# A helical minibinder against a thioesterase domain

Our starting design is a minibinder of 85 residues that rests its second and fourth helices against the target, a thioesterase domain-containing protein from an Acidobacteriota bacterium. Every structure here is modelled, and every verdict on binding is a prediction drawn from those models, with nothing measured.

Target sequence: MSMERTPTSPTPYSAHLGIEIVETGDGTALLRLPLLEHICNRRGVVHGGALASLLDSALGTAVISSIDHEEWCGTLQLSVQYNDPARRGPLVGVGRVVRRGRHVAFAEGEVTDGEGQIVARAHGTWVIWPGHPDGEATSS

Starting binder sequence: SRIEGIIEAMDDLDLDSEAGLILFLLYMDELEDEADESGSSEDIRQVADAYRRYEAEIRDSDNFEQRMVAEALRSAIAELERALQ

Here is the predicted structure of the unmutated complex.
């Protein structure tokens, strides 16, 4: 038996990088980023910024899966540790909520390369809004 | 009261620091749990009043993280005000 969920659409930034949401629910998320030329440096190594973006999306998606659909969240803090060069795709980002309160959530996760080697780890903190801040289309 | 004690702790936090902002959010959780447990309109009003003061202090901050916390405060104030009605 497989649990199938319709993935949420990625944000415009994440979609531009090529980040895909594969599965999310119950405070977890699995995302994929194909290894494409535009996310690499001149030596074919994935740019650290792309790994950080994948981790922010994976952890943030995990947090979103743990809050009510009327609630919103935003990244307050993300710390990334780069463990190895990433040279083989696809990259897989996994996020999981460690603790959640009313107004704050903590999450952690990692990225593995196409051979299953962990190439980066992260932890972070998200602010949770228990209702809609300042209307639908209003920015900060 | 216990709510007053928590507010005093929150008043002492350094909101220019990441740790201070995270602790502030955790104290918000605790305050709202206390107000819910008491069921007192007076306690709910006391928390809402404190939140309005905090929100006013940081809503126009140059610190983006403080403005994120201000948004959380505004949403919490709205919920507390509904509970008073």
């Amino acid at each position: 038996m497989s649990m199938e969920r319709t993935p949420t659409s990625p944000t415009p930034y994440s979609a531009h990088l090529g980040i895909e949401i594969v599965e999310t629910g119950d405070g977890t998320a699995l995302l994929r980023l194909p290894l494409l030329e535009h996310i690499c440096n001149r030596r074919g190594v994935v740019h650290g910024g792309a790994l950080a973006s994948l981790l922010d999306s994976a952890l943030g998606t995990a947090v979103i899966s743990s809050i009510d659909h009327e609630e919103w969240c935003g990244t307050l803090q993300l710390s990334v540790q780069y463990n190895d060069p990433a040279r083989r795709g696809p990259l897989v980002g996994v996020g999981r909520v460690v603790r959640r309160g009313r107004h704050v959530a903590f999450a952690e996760g990692e990225v593995t390369d196409g051979e299953g080697q962990i190439v980066a780890r992260a932890h972070g903190t998200w602010v949770i809004w228990p209702g809609h801040p300042d209307g639908e289309a209003t920015s900060s | 009261s216990r709510i007053e004690g928590i507010i005093e702790a929150m008043d002492d936090l350094d909101l220019d620091s990441e740790a201070g902002l995270i602790l502030f959010l955790l104290y918000m959780d605790e305050l709202e749990d206390e107000a819910d447990e008491s069921g007192s309109s007076e306690d709910i009003r006391q928390v809402a009043d404190a939140y309005r003061r905090y929100e006013a202090e940081i809503r126009d901050s140059d610190n983006f993280e403080q403005r994120m916390v201000a948004e959380a405060l505004r949403s919490a104030i709205a919920e507390l005000e509904r509970a008073l009605q």

On binder helix 2, Ile22, Leu25 and Leu26 cover a strand surface formed by the target's Val104, Phe106, Thr125 and Val127. Further along, the binder's Asp29, Glu32, Asp33 and Asp36 gather around the target loop bearing Arg102 and His103. From helix 4, Met68 reaches the target's Gly74, Val127 and Trp129.

Each trial makes replacements in the working design, the best binder so far, and is judged against it.

## Trial 1: D33E and S75A

Our calculations indicate that D33E with S75A is neutral toward complex formation. The longer Glu33 loses the salt bridge to the target's Arg102, while Ala75 settles against target Pro130. Either that bridge is dispensable or the changes offset each other. We keep the starting design.

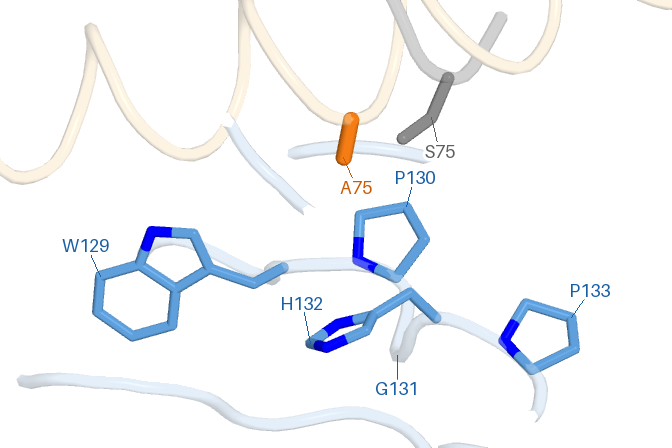
S75A near target Trp129 to Pro133, with the old side chain gray, the new one orange and target residues blue. The close-ups each come from a single predicted structure, whose polar contacts are dashed; the text follows the consensus of the predictions, so the two can differ.

## Trial 2: L26M and A72F

Carrying L26M and A72F, the complex appears less stable in the model, so we drop both. Leu26 lies against the target's Val104 and Phe106, and Ala72 just grazes target Val127 to Trp129. The variant cannot be placed reliably, leaving us no new contacts to read. A phenyl ring may be too large for position 72, but either replacement could be responsible.

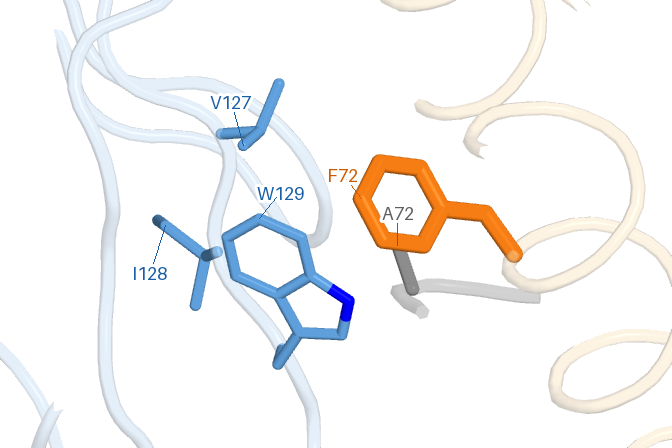
A72F beside target Val127, Ile128 and Trp129.

## Trial 3: E65K and A76E

The E65K, A76E variant should bind about as well as the working design. Lys65 keeps the contact with target Leu76 and adds a hydrogen bond to its backbone, and Glu76 reaches target His103. Meanwhile, the binder's Glu71 loses touch with target Pro133. New contacts need not bring a net gain, and we carry neither replacement forward.

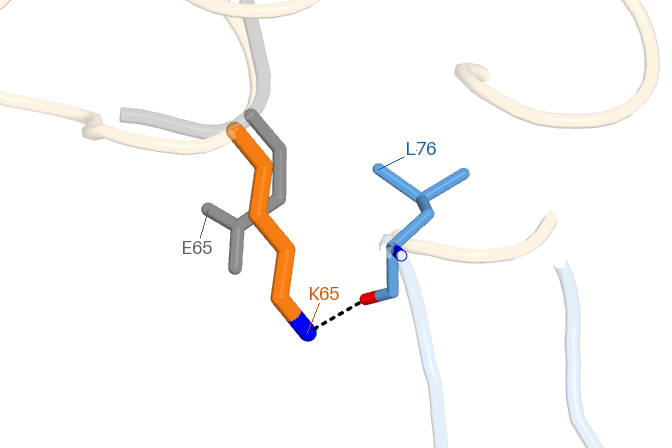
E65K beside target Leu76.

## Trial 4: E18L and R74Y

Introduce E18L and R74Y, and what you get is a predicted improvement in binding. Glu18 touches the target's Gln77, whereas Leu18 meets both Gln77 and Leu76. Tyr74 gives up arginine's salt bridge to target Asp134 and finds no lasting partner. The extra nonpolar contact at 18 is a plausible explanation, though untested alone. This becomes the working design.

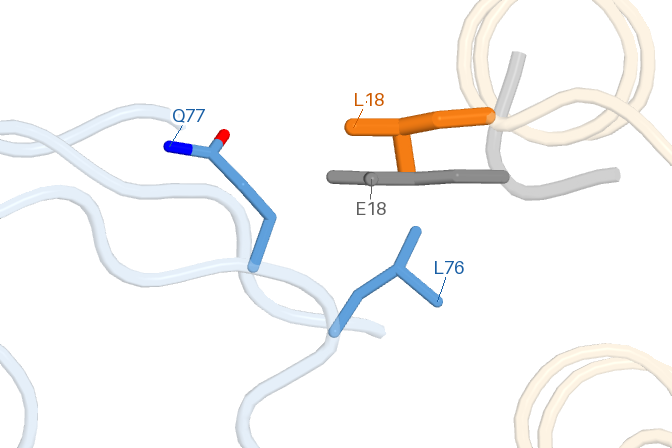
E18L beside target Leu76 and Gln77.

## Trial 5: E32V and D33N

When E32V and D33N are introduced, the modelled complex is weaker. Val32 still touches target Arg102 but loses glutamate's contact and hydrogen bond with His103. Asn33 turns a salt bridge to Arg102 into a hydrogen bond. The binder's Asp29 picks up a hydrogen bond to His103, apparently too little to compensate. We infer that this basic loop prefers acidic partners, and discard the pair.

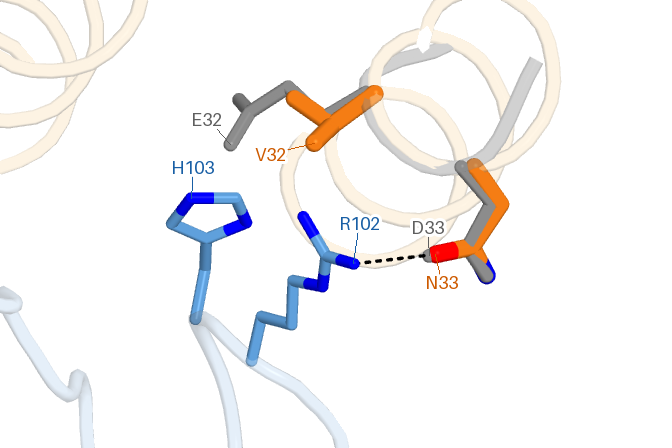
E32V and D33N beside target Arg102 and His103.

## Trial 6: L25V and L26Y

If L25V and L26Y are introduced, binding is expected to weaken sharply. Both leucines touch the target's Val104, and Leu25 also reaches Val127. The variant has no dependable modelled position, so we can only suggest reasons: valine is shorter and less suited to a helix, and tyrosine brings a bulky ring to a close fit. The leucines stay.

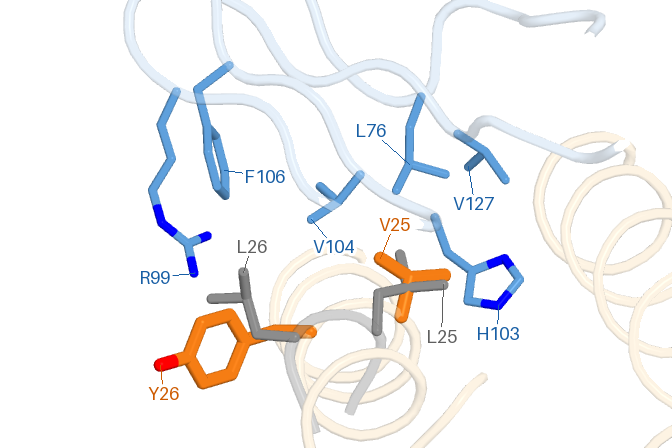
L25V and L26Y with target residues including Val104, Phe106 and Val127.

## Trial 7: L18E, L26M and S75M

Our calculations indicate that L18E, L26M and S75M together favor complex formation. Restoring Glu18 gives up the contact with target Leu76, so leucine there is not essential. Met26 shifts from target Val104 to Phe106. Where Ser75 touches only target Trp129, Met75 also spans Pro130, Gly131 and Pro133.

Flexible, nonpolar methionine plausibly suits both surfaces. Seeing Met26 tolerated also points toward A72F as the trouble in trial 2. We adopt all three.

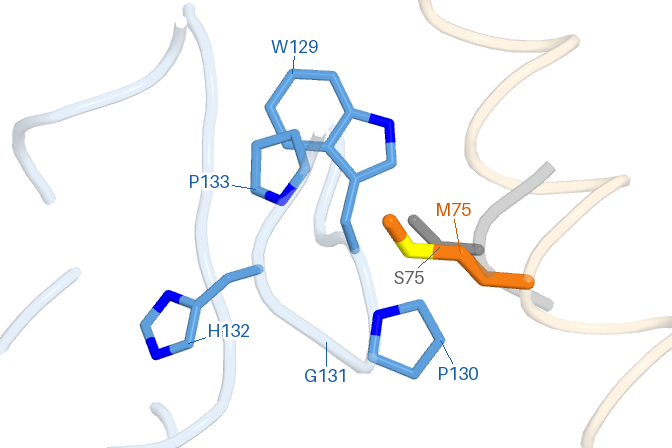
S75M along target Trp129 to Pro133.

## Trial 8: I3V, D62T, E65Q and E71D

Carrying I3V, D62T, E65Q and E71D, the predicted complex appears more stable. Positions 3 and 62 have no persistent target contact, and the shorter Asp71 still lies against target Trp129. Gln65 adds a hydrogen bond from its amide to the backbone of target Leu76, which the binder's Met68 now touches too. Lys65 made such a bond without a net gain, so we should be wary of crediting it alone. All four go forward.

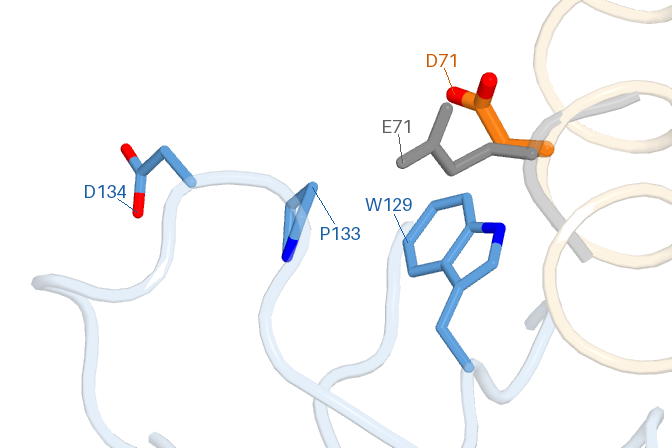
E71D near target Trp129, Pro133 and Asp134.

## Trial 9: E18Q, D33N, Q65F and A72V

The E18Q, D33N, Q65F, A72V variant should bind far less tightly than the working design. Gln18 keeps its contact with target Gln77, but Asn33 trades the Arg102 salt bridge for a hydrogen bond, and Phe65 cannot hydrogen-bond to the target's Leu76 backbone.

Val72 now presses against target His103 and Trp129, while the binder's Met68 loses target Gly74, Leu76 and its backbone hydrogen bond to Trp129. Added bulk may be displacing helix 4. We keep none of these.

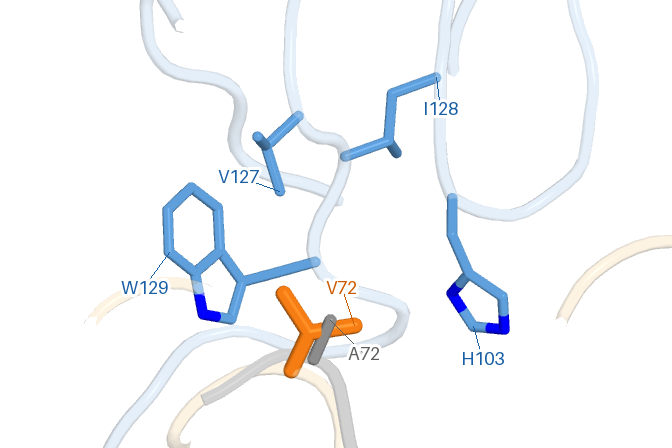
A72V among target His103, Val127, Ile128 and Trp129.

## Trial 10: Y54L and Y74R

Introduce Y54L and Y74R, and the model gives you an improvement in binding. Position 54, on helix 3, stays clear of the target. Unlike the tyrosine, the restored Arg74 finds a partner, hydrogen-bonding to the backbone of target Pro133. The binder's Leu25 and Asp29 also regain contact with target Val127 and His103, respectively. The gain could come from the arginine or from altered packing within the binder, and we keep both replacements.

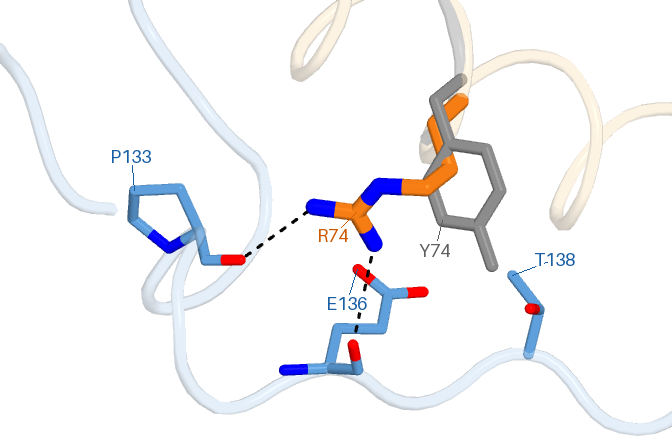
Y74R near target Pro133, Glu136 and Thr138.

## Trial 11: I7V and Y51D

When I7V and Y51D are introduced, the predicted complex is much weaker. Neither position holds a target contact before or after, and the binder's Asp29 merely loses its side-on contact with target His103. That hardly explains so large a drop. Perhaps shrinking one hydrophobic residue and swapping an aromatic for a charge unsettles the binder's fold. The working design stands.

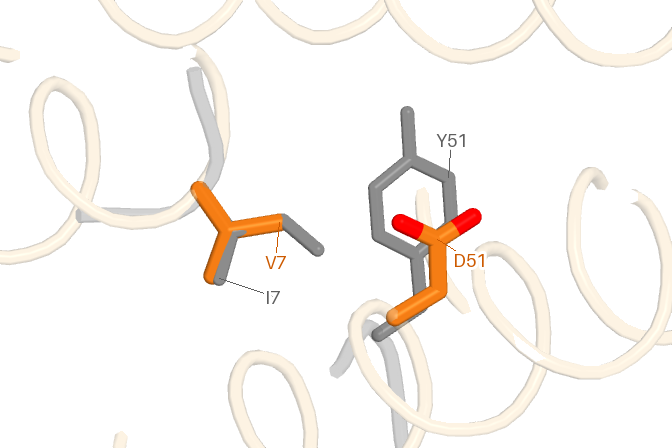
I7V and Y51D, with no target residue close enough to draw.

## Trial 12: L25I, Q65W, D71F and A72W

If L25I, Q65W, D71F and A72W are introduced, binding is predicted to fall steeply. The original residues face the target's Val104, Val127, Leu76, Trp129 and Pro133, but the variant finds no convincing placement. Three large aromatics on helix 4 may overcrowd the interface, and isoleucine branches close to the backbone where leucine does not. We cannot separate these effects, and we set all four aside.

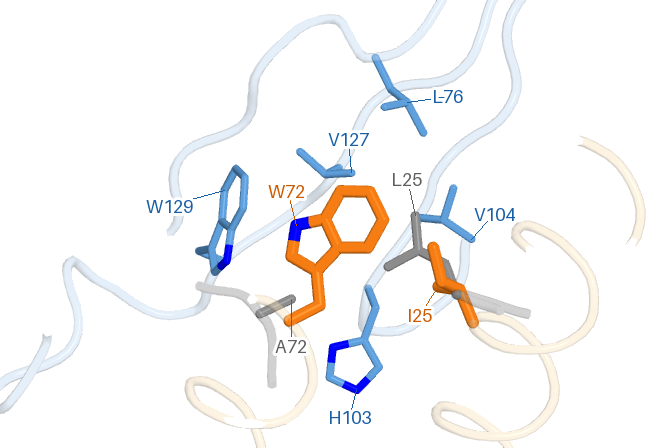
L25I and A72W with target Leu76, His103, Val104, Val127 and Trp129.

## Trial 13: F64Q and E79Q

Our calculations indicate that F64Q with E79Q favors complex formation. Position 64 has no stable contact in either form, and Gln79 rests against target Pro130 just as Glu79 does. The contacts therefore leave the gain unexplained, although a neutral amide may sit more comfortably than a charge beside proline. Both join the working design.

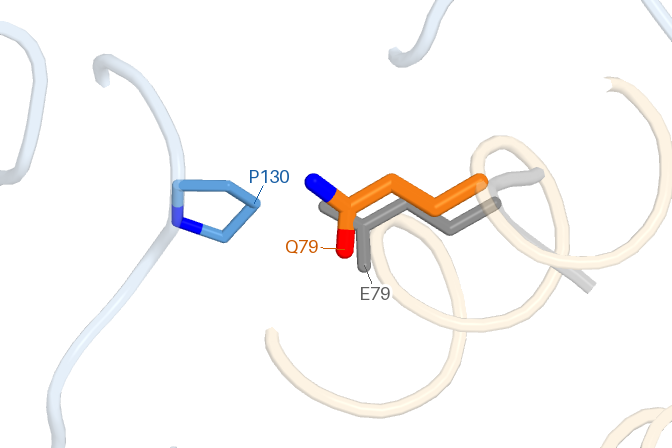
E79Q beside target Pro130.

## Trial 14: L25I, D29S and E81G

Carrying L25I, D29S and E81G, the modelled complex appears far less stable. Ile25 keeps target Val104 but exchanges Val127 for His103. Ser29 retains hydrogen bonds to the backbone of target Arg102 and His103, yet lacks aspartate's charge and its close fit with Gly101 and His103. Gly81 is away from the target, though glycine can loosen a helix. Any of these could contribute, and none is kept.

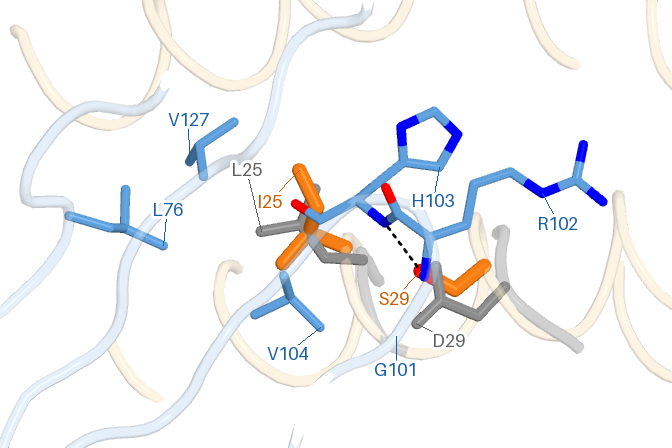
D29S and L25I with target residues including Gly101 to Val104 and Val127.

## Trial 15: D29N, E32F, Q65A and R82Q

The D29N, E32F, Q65A, R82Q variant should bind much less tightly. Asn29 holds only the target's Arg102, losing Gly101 and the backbone hydrogen bond to His103. Phe32 covers Arg102 and His103 but cannot replace glutamate's hydrogen bond. Ala65 scarcely reaches target Leu76, and position 82 remains off the interface. Losing acids and hydrogen bonds together is a likely cause, and we leave the working design alone.

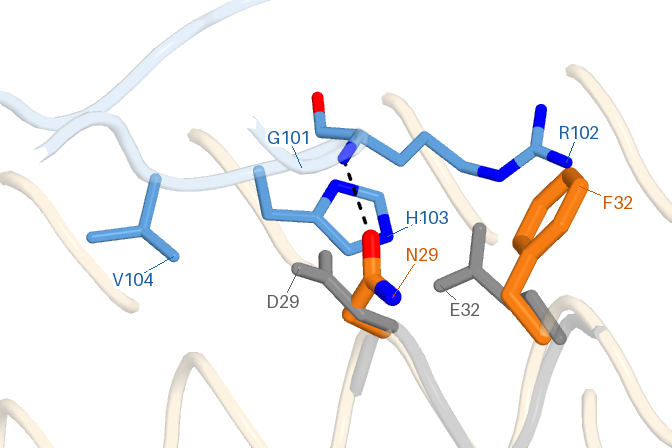
D29N and E32F beside target Gly101 to Val104.

## Trial 16: F24L and D36E

Introduce F24L and D36E, and you get no real shift in predicted binding. Position 24 does not engage the target, and Glu36 preserves aspartate's salt bridge to target Arg102. At 36, charge seems to matter more than exact length. Neither replacement goes forward.

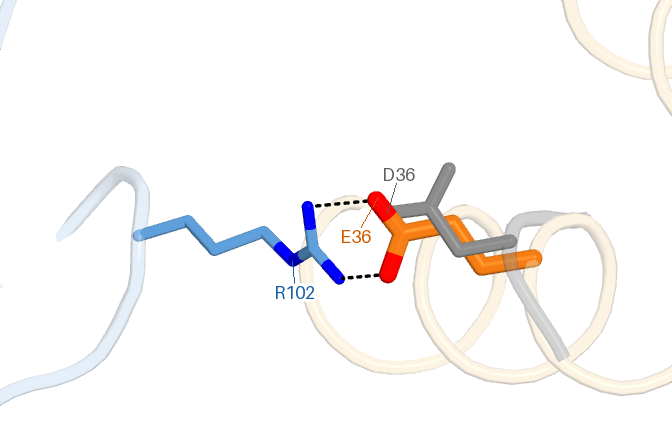
D36E beside target Arg102.

## Trial 17: D33E, E57R and A72N

When D33E, E57R and A72N are introduced, the computed complex is essentially no different. Glu33 again loses the bridge to target Arg102, and Arg57 makes no contact. Asn72 goes beyond alanine's glancing touch, meeting target Val127 and hydrogen-bonding to His103 and the Ile128 backbone. However, binder Leu25 loses Val127 and binder Asp71 loses Trp129, so gains and losses may cancel. We retain the working design.

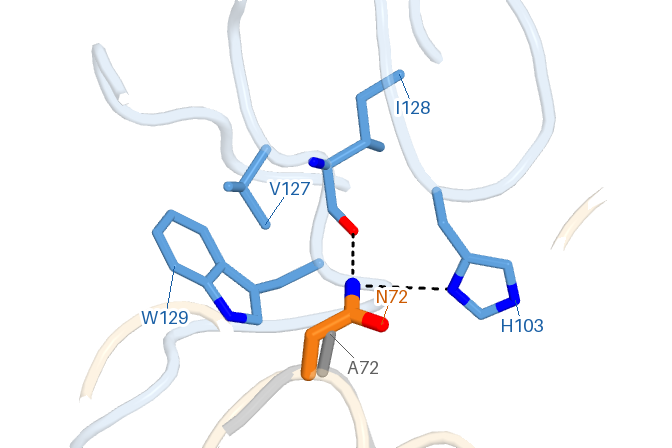
A72N among target His103, Val127, Ile128 and Trp129.

## Trial 18: D12R and E57R

If D12R and E57R are introduced, binding is expected to improve. Neither position, on helices 1 and 3, has a sustained target contact, so the contacts offer no explanation. Turning two acids into arginines may ease repulsion within this very acidic binder. We adopt both.

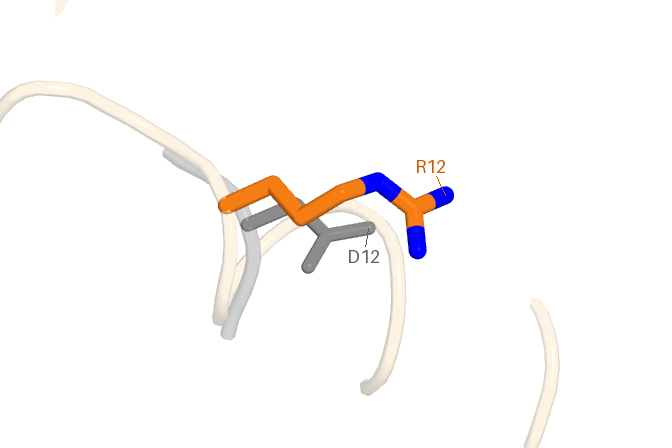
D12R, with no target residue close enough to draw.

## The resulting design and what the target wants

That last variant is the best overall, predicted to bind far better than the start, with a confidently modelled interface. It carries I3V, D12R, L26M, Y54L, E57R, D62T, F64Q, E65Q, E71D, S75M and E79Q.

Final binder sequence: SRVEGIIEAMDRLDLDSEAGLILFLMYMDELEDEADESGSSEDIRQVADAYRRLEARIRDSTNQQQRMVADALRMAIAQLERALQ

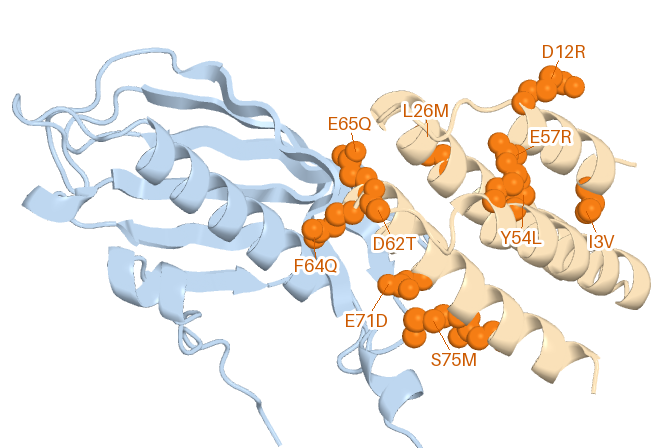
The final complex, with the target pale blue, the binder pale orange and side chains that differ from the start as orange spheres.

Because replacements always come in groups, our lessons are inferences. On helix 2, the predictions favor nonpolar Ile22, Leu25 and Met26 over the target's Val104, Phe106 and Val127. They also favor acids facing target Arg102 and His103, especially Asp29 and Glu32, with more latitude in length at 33 and 36.

On helix 4, they favor a hydrogen-bond donor such as Gln65 at the target's Leu76 backbone, Met68 seated against target Val127 and Trp129, and Met75 along the loop that follows. Asp71, Arg74 and Gln79 complete that edge. Position 72 appears to suit small alanine and to tolerate polar asparagine.

The predictions argue against valine or isoleucine at 25, neutralizing the acidic cluster, aromatics at 65, and larger hydrophobic residues at 72. Away from the interface, they favor leaving Ile7 and Tyr51 in place, where the binder may need them to hold its shape.